The starting design was a 64-residue minibinder directed at NusB, a transcription antitermination protein from Gammaproteobacteria.

Target sequence: MCMSHDDKQTAATGSPAVKPGKKRAVVQQANIARARARRFAMQAVYQHLLTGDEFAVIAPQVKAREADKDFDVFFFDDILAGISEFKDNFNTQIAPFVSRPLAQLDIVEHAILLVGAYELNNGSTPPKVVINEAIVIAKKFGADDSHKFINGVMDKLYQSLKGTS

Starting design: QRAKLAAKIARTAKVIKRFLEYEKEESKGGGGSDDKETREDRKEFIKFLIELFKKLIKKMRKEQ

Predicted starting complex, target first:
Amino acid sequence: MCMSHDDKQTAATGSPAVKPGKKRAVVQQANIARARARRFAMQAVYQHLLTGDEFAVIAPQVKAREADKDFDVFFFDDILAGISEFKDNFNTQIAPFVSRPLAQLDIVEHAILLVGAYELNNGSTPPKVVINEAIVIAKKFGADDSHKFINGVMDKLYQSLKGTS
Amino acid sequence: QRAKLAAKIARTAKVIKRFLEYEKEESKGGGGSDDKETREDRKEFIKFLIELFKKLIKKMRKEQ
Repeated sequence: MCMSHDDKQTAATGSPAVKPGKKRAVVQQANIARARARRFAMQAVYQHLLTGDEFAVIAPQVKAREADKDFDVFFFDDILAGISEFKDNFNTQIAPFVSRPLAQLDIVEHAILLVGAYELNNGSTPPKVVINEAIVIAKKFGADDSHKFINGVMDKLYQSLKGTS
Repeated sequence: QRAKLAAKIARTAKVIKRFLEYEKEESKGGGGSDDKETREDRKEFIKFLIELFKKLIKKMRKEQ
């Protein structure tokens, strides 16, 4: 039995609800913090490739240097741990799509590809986002044509990984 | 090892020169449409590259 609706006056204060705009701002901050983590991971991989330093030495140095930045430290650590463990596998996946031996590849480009290979293998980030973020880094830190090269290699790598699943 | 180290030094020098040219062009052109975050990111990266370059040069000298 449905009763007439009372209309109007609710008492006093209700509990506040989470506002939709607040949820979007949190997501945007998380995306910015992850983008920074990718950039710093690329720099750490660059140092590793150049110097042979272990990530156990490099990662604390990066965290101390970038302590004033809001970046996703857990994502940064995950990227470096994945590359530390699976670098040879990632290089094997990348090599068919690079026309030169990897030892002759530009080190900025190689570092970008290793971060991208980790993310494409991990699968927690949509592949389009992974590739776009790699291109953004290549535009900032690569040569004039690096972003085109990164786009081509990352596309082929992604298609290759899809085909083996 | 020494040939690989020399190649790494040359490749790092090339990257440093590229970033110095970016800074030089920004000063001339007034840089108005540039992403401030990108400029700061490049400045931090070039400092990092210079420190790595110094480390590699020291390593090369020790191997002589």

Binding was never measured, and every structure and outcome described here is a computational prediction.

The binder lay against NusB with two helices. On the first, Lys8, Arg11, Arg18 and Tyr22 hydrogen-bonded to the target's backbone, while Val15 and Phe19 rested on target Val108 and Phe141, respectively. The second helix presented Phe45, Phe48, Leu49 and Leu52 to a helical surface around target Gln43, Tyr46 and Gln47, with Leu56 reaching target Leu50. Near the start of that helix, Asp41 formed salt bridges with target Arg39 and Lys140, and Arg42 bonded to the backbone of target Lys139 and Lys140. Each candidate was built on the running best, initially this design, and compared with it.

The first candidate had leucine in place of Phe48, which was predicted to strengthen binding. The phenylalanine had lain across target Gln43, Tyr46 and Gln47, whereas the leucine leaned on target Arg65, and binder Val15 lost contact with target Val108. The contacts alone did not explain the gain, although a smaller hydrophobic side chain may have fitted more easily among these largely polar neighbors. This candidate became the running best.

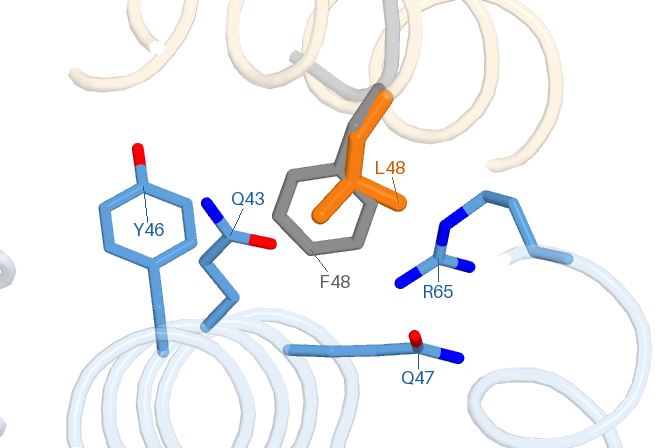
Leucine in place of binder Phe48 beside target Gln43, Tyr46, Gln47 and Arg65, with the old side chain in gray, the new one in orange and target residues in blue. Dashes in these pictures mark polar contacts in a single prediction; the text follows the consensus of the predictions, so the two can differ.

Lysine in place of Arg11, together with arginine in place of Lys59, was predicted to be beneficial. On the first helix, Lys11 preserved the hydrogen bond to the backbone of target Ala103 and the contact with target Ile107, but gave up the bond to target Leu105. On the second, Lys59 had only grazed target Thr51, whereas Arg59 settled against it, bonded to its backbone and formed a salt bridge with target Asp53. Arginine's broad, charged tip suits such a combination of partners and was the more plausible source of the gain, though neither change was tested alone. Both were carried forward.

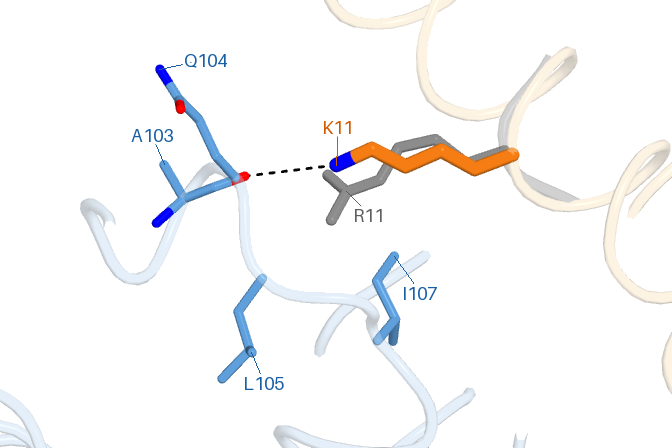
Lysine in place of binder Arg11, with target Ala103, Gln104, Leu105 and Ile107.

With lysine in place of Arg18, the predicted effect was neutral. The arginine had paired with target Asp106, bonded to the backbone of target Phe141 and lain along target Gly142 and Ala143; the lysine merely brushed this region. Binder Tyr22 also lost its bond to target Gly142, while binder Phe45 gained contact with target Val108. The first-helix bonds to this loop therefore seemed to contribute less than their appearance suggested. Arg18 was retained.

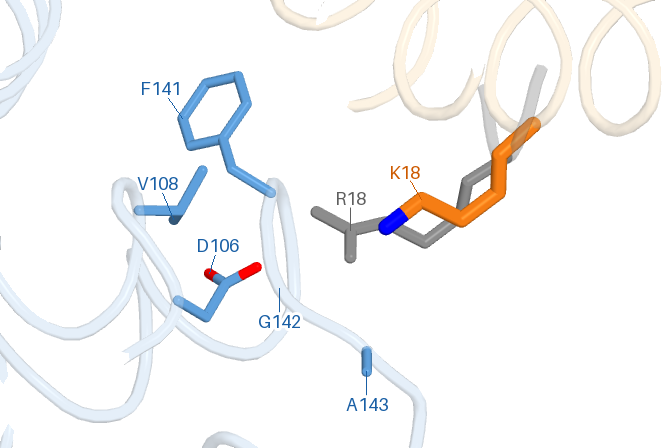
Lysine in place of binder Arg18, with target Asp106, Val108, Phe141, Gly142 and Ala143.

The next candidate combined leucine in place of Lys8 with asparagine in place of Leu48 and was predicted to be strongly deleterious. Leu8 still touched target Leu50 but could not make the lysine's hydrogen bond to its backbone. Asn48 bonded to target Arg65, yet put a polar amide into the binder's hydrophobic face, where shielding it from water may have cost more than the bond repaid. Either change could have been responsible, and both were discarded.

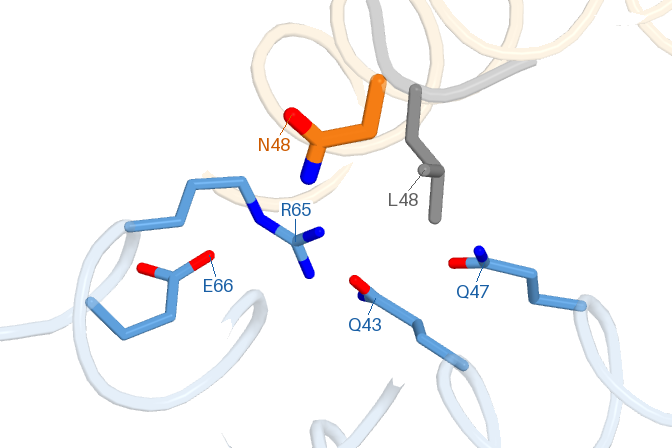
Asparagine in place of binder Leu48, with target Gln43, Gln47, Arg65 and Glu66.

Phenylalanine in place of Leu52 was predicted to be tolerated, with no clear gain. The ring met the same target residues as the leucine: Tyr46, Gln47 and Leu50. Small shifts elsewhere included a new hydrogen bond from binder Thr12 to target Tyr46 and looser contact between binder Arg59 and target Thr51. The site apparently accepted either hydrophobic shape, and the running best kept its leucine.

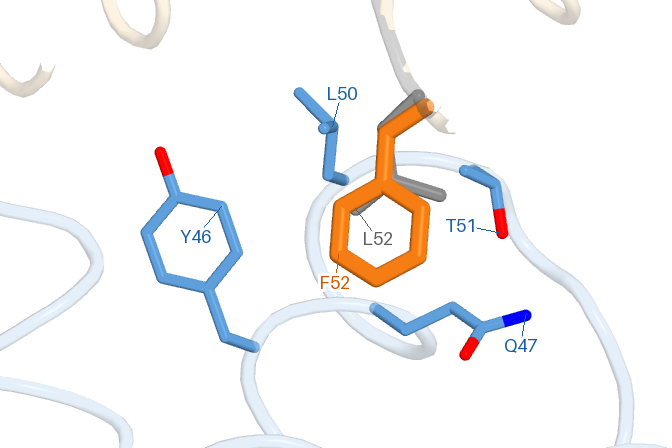
Phenylalanine in place of binder Leu52, with target Tyr46, Gln47, Leu50 and Thr51.

Threonine in place of Asp41 and glutamine in place of Arg42 were together predicted to weaken binding greatly. Thr41 stayed against target Phe141 but, being uncharged, forfeited the salt bridges to target Arg39 and Lys140. Gln42 bonded to the backbone of target Lys140 and no longer to that of Lys139. Binder Glu37 picked up salt bridges with target Arg36 and Arg39, evidently without compensating. Removing the charge that complemented this basic patch was a likely cause, but the two changes could not be separated. Neither was kept.

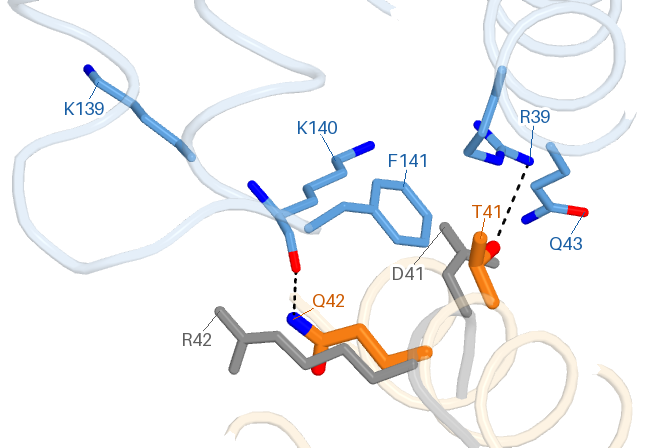
Threonine in place of binder Asp41 and glutamine in place of binder Arg42, with target Arg39, Gln43, Lys139, Lys140 and Phe141.

Tryptophan in place of Arg42 was predicted to be severely damaging. The new side chain lay against target Lys140 and Phe141 and still bonded to the Lys140 backbone, but not to that of Lys139. Farther away, binder Tyr22, Glu44 and Arg59 each lost a polar interaction, suggesting that the bulky ring had shifted the binder. Target Lys139 and Lys140 lie at the end of a helix, where exposed backbone carbonyls tend to favor a positive charge, and tryptophan offered none. The running best was unchanged.

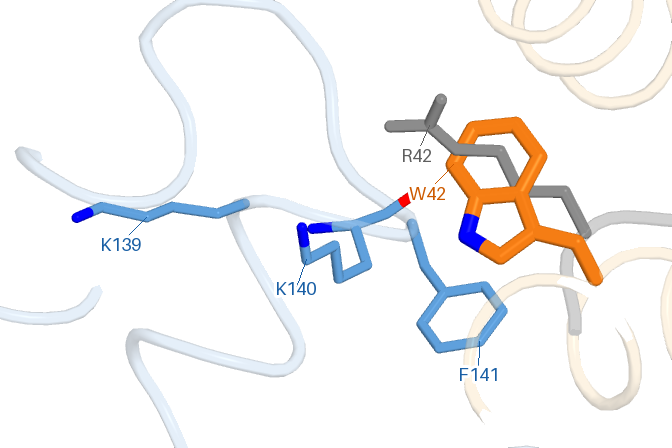
Tryptophan in place of binder Arg42, with target Lys139, Lys140 and Phe141.

For isoleucine in place of Phe45, the prediction was a large loss of binding strength. The phenylalanine had spanned target Gln43, Tyr46 and Phe141, while the shorter, branched isoleucine failed to reach Tyr46. Nearby, binder Asp41 fit less closely against target Arg39, and binder Arg42 lost its bond to target Lys139. Hydrophobicity alone thus seemed insufficient at this central position, where a flat ring could bridge the target's aromatic residues. Phe45 stayed.

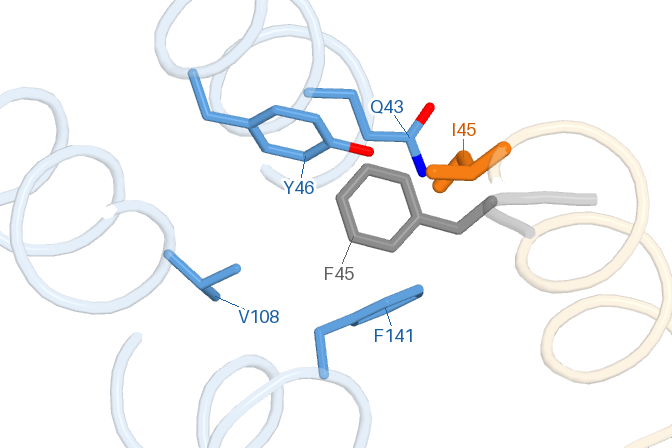
Isoleucine in place of binder Phe45, with target Gln43, Tyr46, Val108 and Phe141.

A candidate bearing tryptophan in place of Val15 and histidine in place of Glu44 was predicted to bind far more weakly. The valine had scarcely reached target Tyr46; Trp15 covered target Val108 and Phe141, while binder Arg18 lost its interactions with target Asp106, Phe141 and Gly142. His44 replaced an unfavorable approach to the like-charged target Glu66 with a hydrogen bond, but surrendered a salt bridge to target Lys69. Crowding by the tryptophan or the loss of that salt bridge may have outweighed the new contacts. The pair was not adopted.

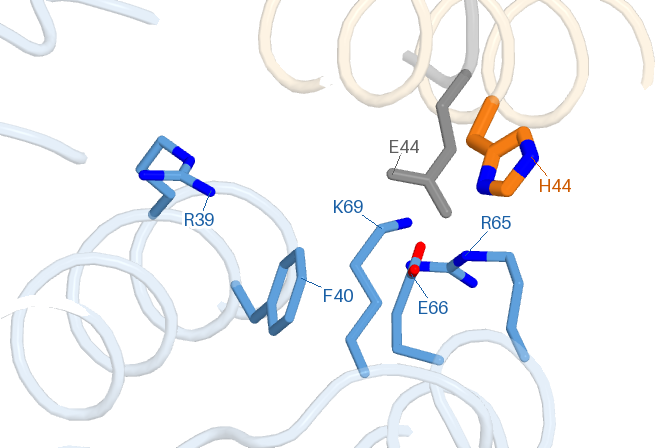
Histidine in place of binder Glu44, with target Arg39, Phe40, Arg65, Glu66 and Lys69.

Arginine in place of Leu56 was predicted to be highly deleterious. The leucine had rested on target Leu50, whereas the arginine lay against target Thr51 instead. Binder Lys8 lost its bond to the target Leu50 backbone, Leu52 its contact with target Tyr46, and Lys55 its salt bridge to target Asp53. New hydrogen bonds from the first helix did not offset this, consistent with target Leu50 needing a nonpolar partner here. The leucine was retained.

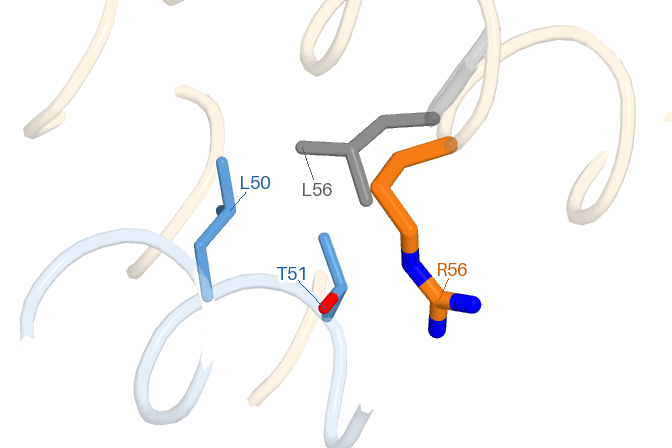
Arginine in place of binder Leu56, with target Leu50 and Thr51.

Arginine in place of Val15 was predicted to be advantageous. Where the valine had made only glancing contact, the arginine extended along target Tyr46 and Val108, hydrogen-bonded to Tyr46 and formed a salt bridge with target Asp106. Binder Arg18 relinquished Asp106 and its contacts with target Phe141 and Gly142, while binder Phe45 and Leu48 closed onto target Val108 and Gln43, respectively. A long nonpolar stem with a charged tip appeared well matched to a hydrophobic patch bordered by an acid. This candidate became the running best.

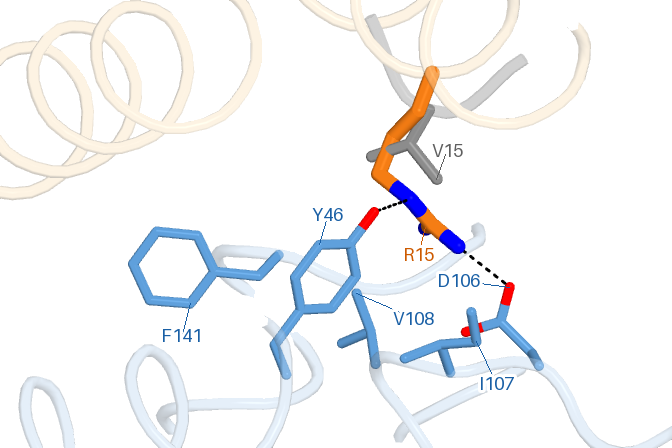
Arginine in place of binder Val15, with target Tyr46, Asp106, Ile107, Val108 and Phe141.

Leucine in place of Tyr22, paired with lysine in place of Glu25, was predicted to strengthen binding. The tyrosine had hydrogen-bonded to target Asp144, but the leucine had no persistent partner on the target, and neither residue at position 25 had one. The contacts therefore did not account for the improvement. Leucine's preference for helices, or a more positive charge near target Asp144, might have helped indirectly. Both changes were carried forward.

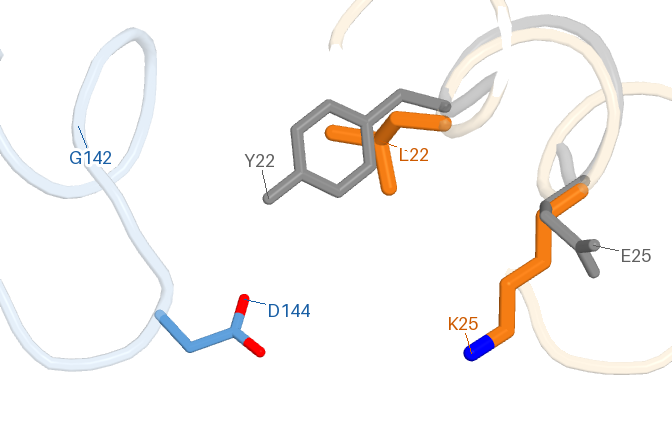
Leucine in place of binder Tyr22 and lysine in place of binder Glu25, with target Gly142 and Asp144.

Leucine in place of Glu26 was predicted to be neutral. Neither side chain made lasting contact with the target, which probably explains why exchanging a charge for a hydrophobic group mattered so little. The running best kept Glu26.

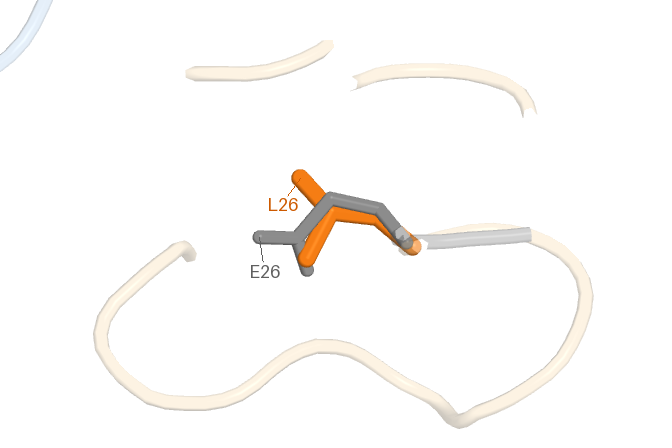
Leucine in place of binder Glu26, with no target residue near enough to be drawn.

With asparagine in place of Thr12 and glutamate in place of Asp41, predicted binding weakened sharply. The threonine had only skimmed target Leu50; Asn12 sat against it and bonded to target Tyr46, while binder Arg15 lost its hold on that tyrosine. Glu41 kept the salt bridge to target Arg39 but no longer engaged target Lys140 or Phe141. Competition for Tyr46 and an acid too long for its site were both plausible causes. Neither change was adopted.

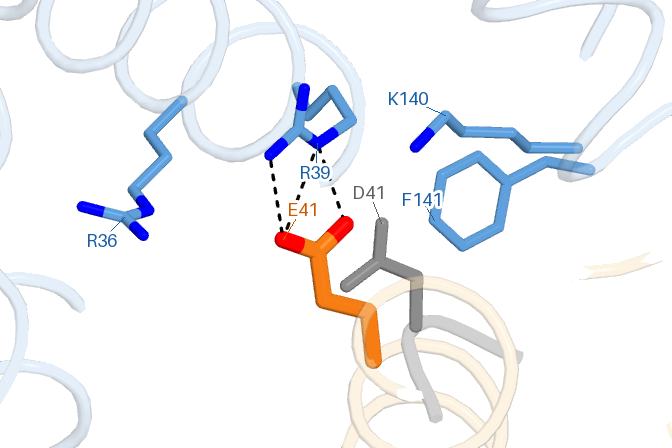
Glutamate in place of binder Asp41, with target Arg36, Arg39, Lys140 and Phe141.

Tyrosine in place of Arg15 was predicted to be very damaging. It touched target Val108 and hydrogen-bonded to target Asp106, but lacked both the arginine's salt bridge and its interactions with target Tyr46. A rigid, uncharged ring apparently could not serve both sides of this site, and Arg15 was retained.

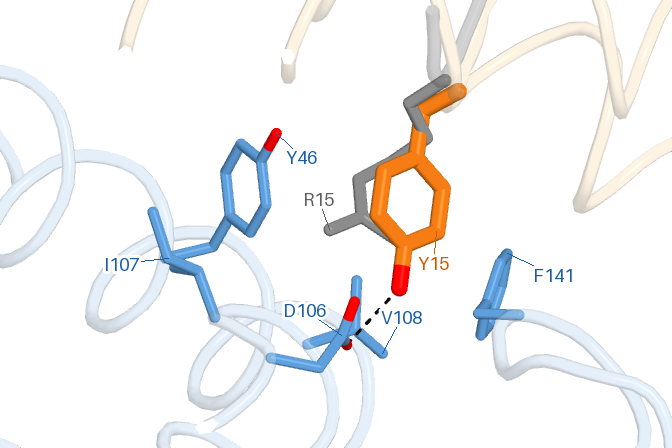
Tyrosine in place of binder Arg15, with target Tyr46, Asp106, Ile107, Val108 and Phe141.

Lysine in place of Arg42 left predicted binding essentially unchanged. It remained against target Lys140 without the arginine's hydrogen bonds to the backbone of target Lys139 and Lys140. Set beside the tryptophan result and the pair containing glutamine, this suggested that a flexible, positive side chain mattered more than those particular bonds. The running best kept its arginine.

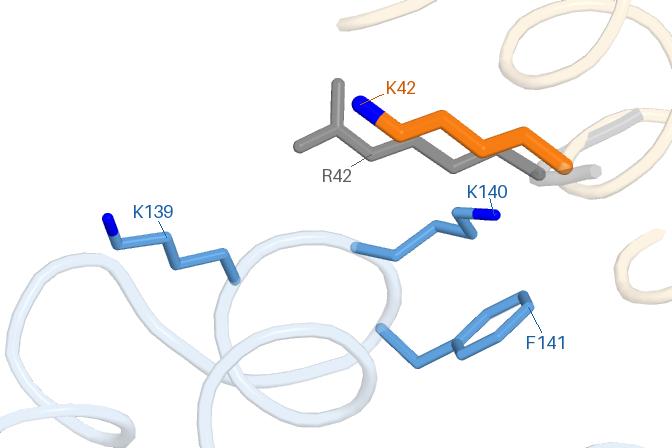
Lysine in place of binder Arg42, with target Lys139, Lys140 and Phe141.

Asparagine in place of Thr12, this time with glutamine in place of Asp41, was predicted to be deleterious. Asn12 again bonded to target Tyr46 as binder Arg15 withdrew from it. Gln41 touched target Arg39 and hydrogen-bonded to target Lys140 but formed no salt bridge. The loss was milder than with glutamate, hinting that staying in touch with Lys140 counted for more than charge alone. Because Asn12 was present in both candidates, its own share remained unresolved. Both changes were discarded.

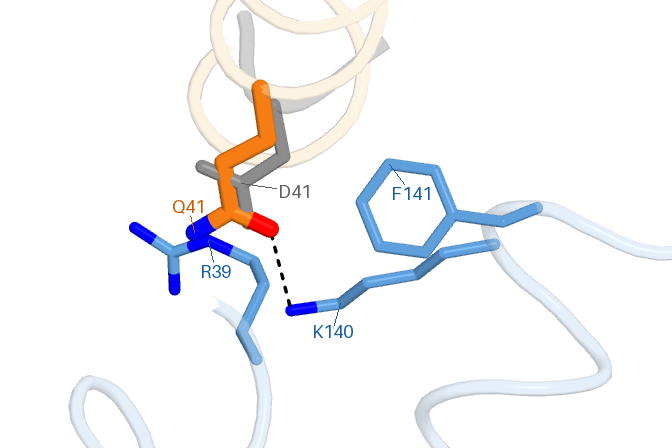
Glutamine in place of binder Asp41, with target Arg39, Lys140 and Phe141.

The best design overall carried Lys11, Arg15, Leu22, Lys25, Leu48 and Arg59. It was predicted to bind far more strongly than the starting design, and its interface was modelled with confidence.

Final design: QRAKLAAKIAKTAKRIKRFLELEKKESKGGGGSDDKETREDRKEFIKLLIELFKKLIKRMRKEQ

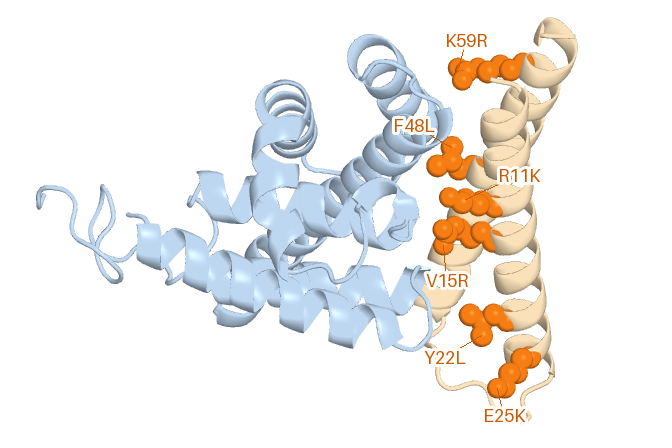
The whole final complex, with the target in pale blue, the binder in pale orange and side chains that differ from the start as orange spheres.

The predictions favored a hydrophobic second helix edged with well-placed charges. At its center, binder position 45 did best with phenylalanine spanning target Tyr46, Val108 and Phe141. Around it, leucine was preferred to phenylalanine at 48, either served at 52, and leucine at 56 covered target Leu50. Among the polar positions, the predictions favored arginine at 15 to link target Tyr46 and Asp106, and arginine or lysine at 42 beside target Lys140. They also supported aspartate at 41 between target Arg39 and Lys140, arginine at 59 near target Thr51 and Asp53, and lysine at 8 by the target Leu50 backbone, although these were varied only alongside other changes. Positions 18 and 26 accepted the substitutions tried. The predictions argued against aromatic rings at 15 or 42, isoleucine at 45 and arginine at 56, and less conclusively against asparagine at 12 or 48, where a new hydrogen bond came with weaker modelled binding.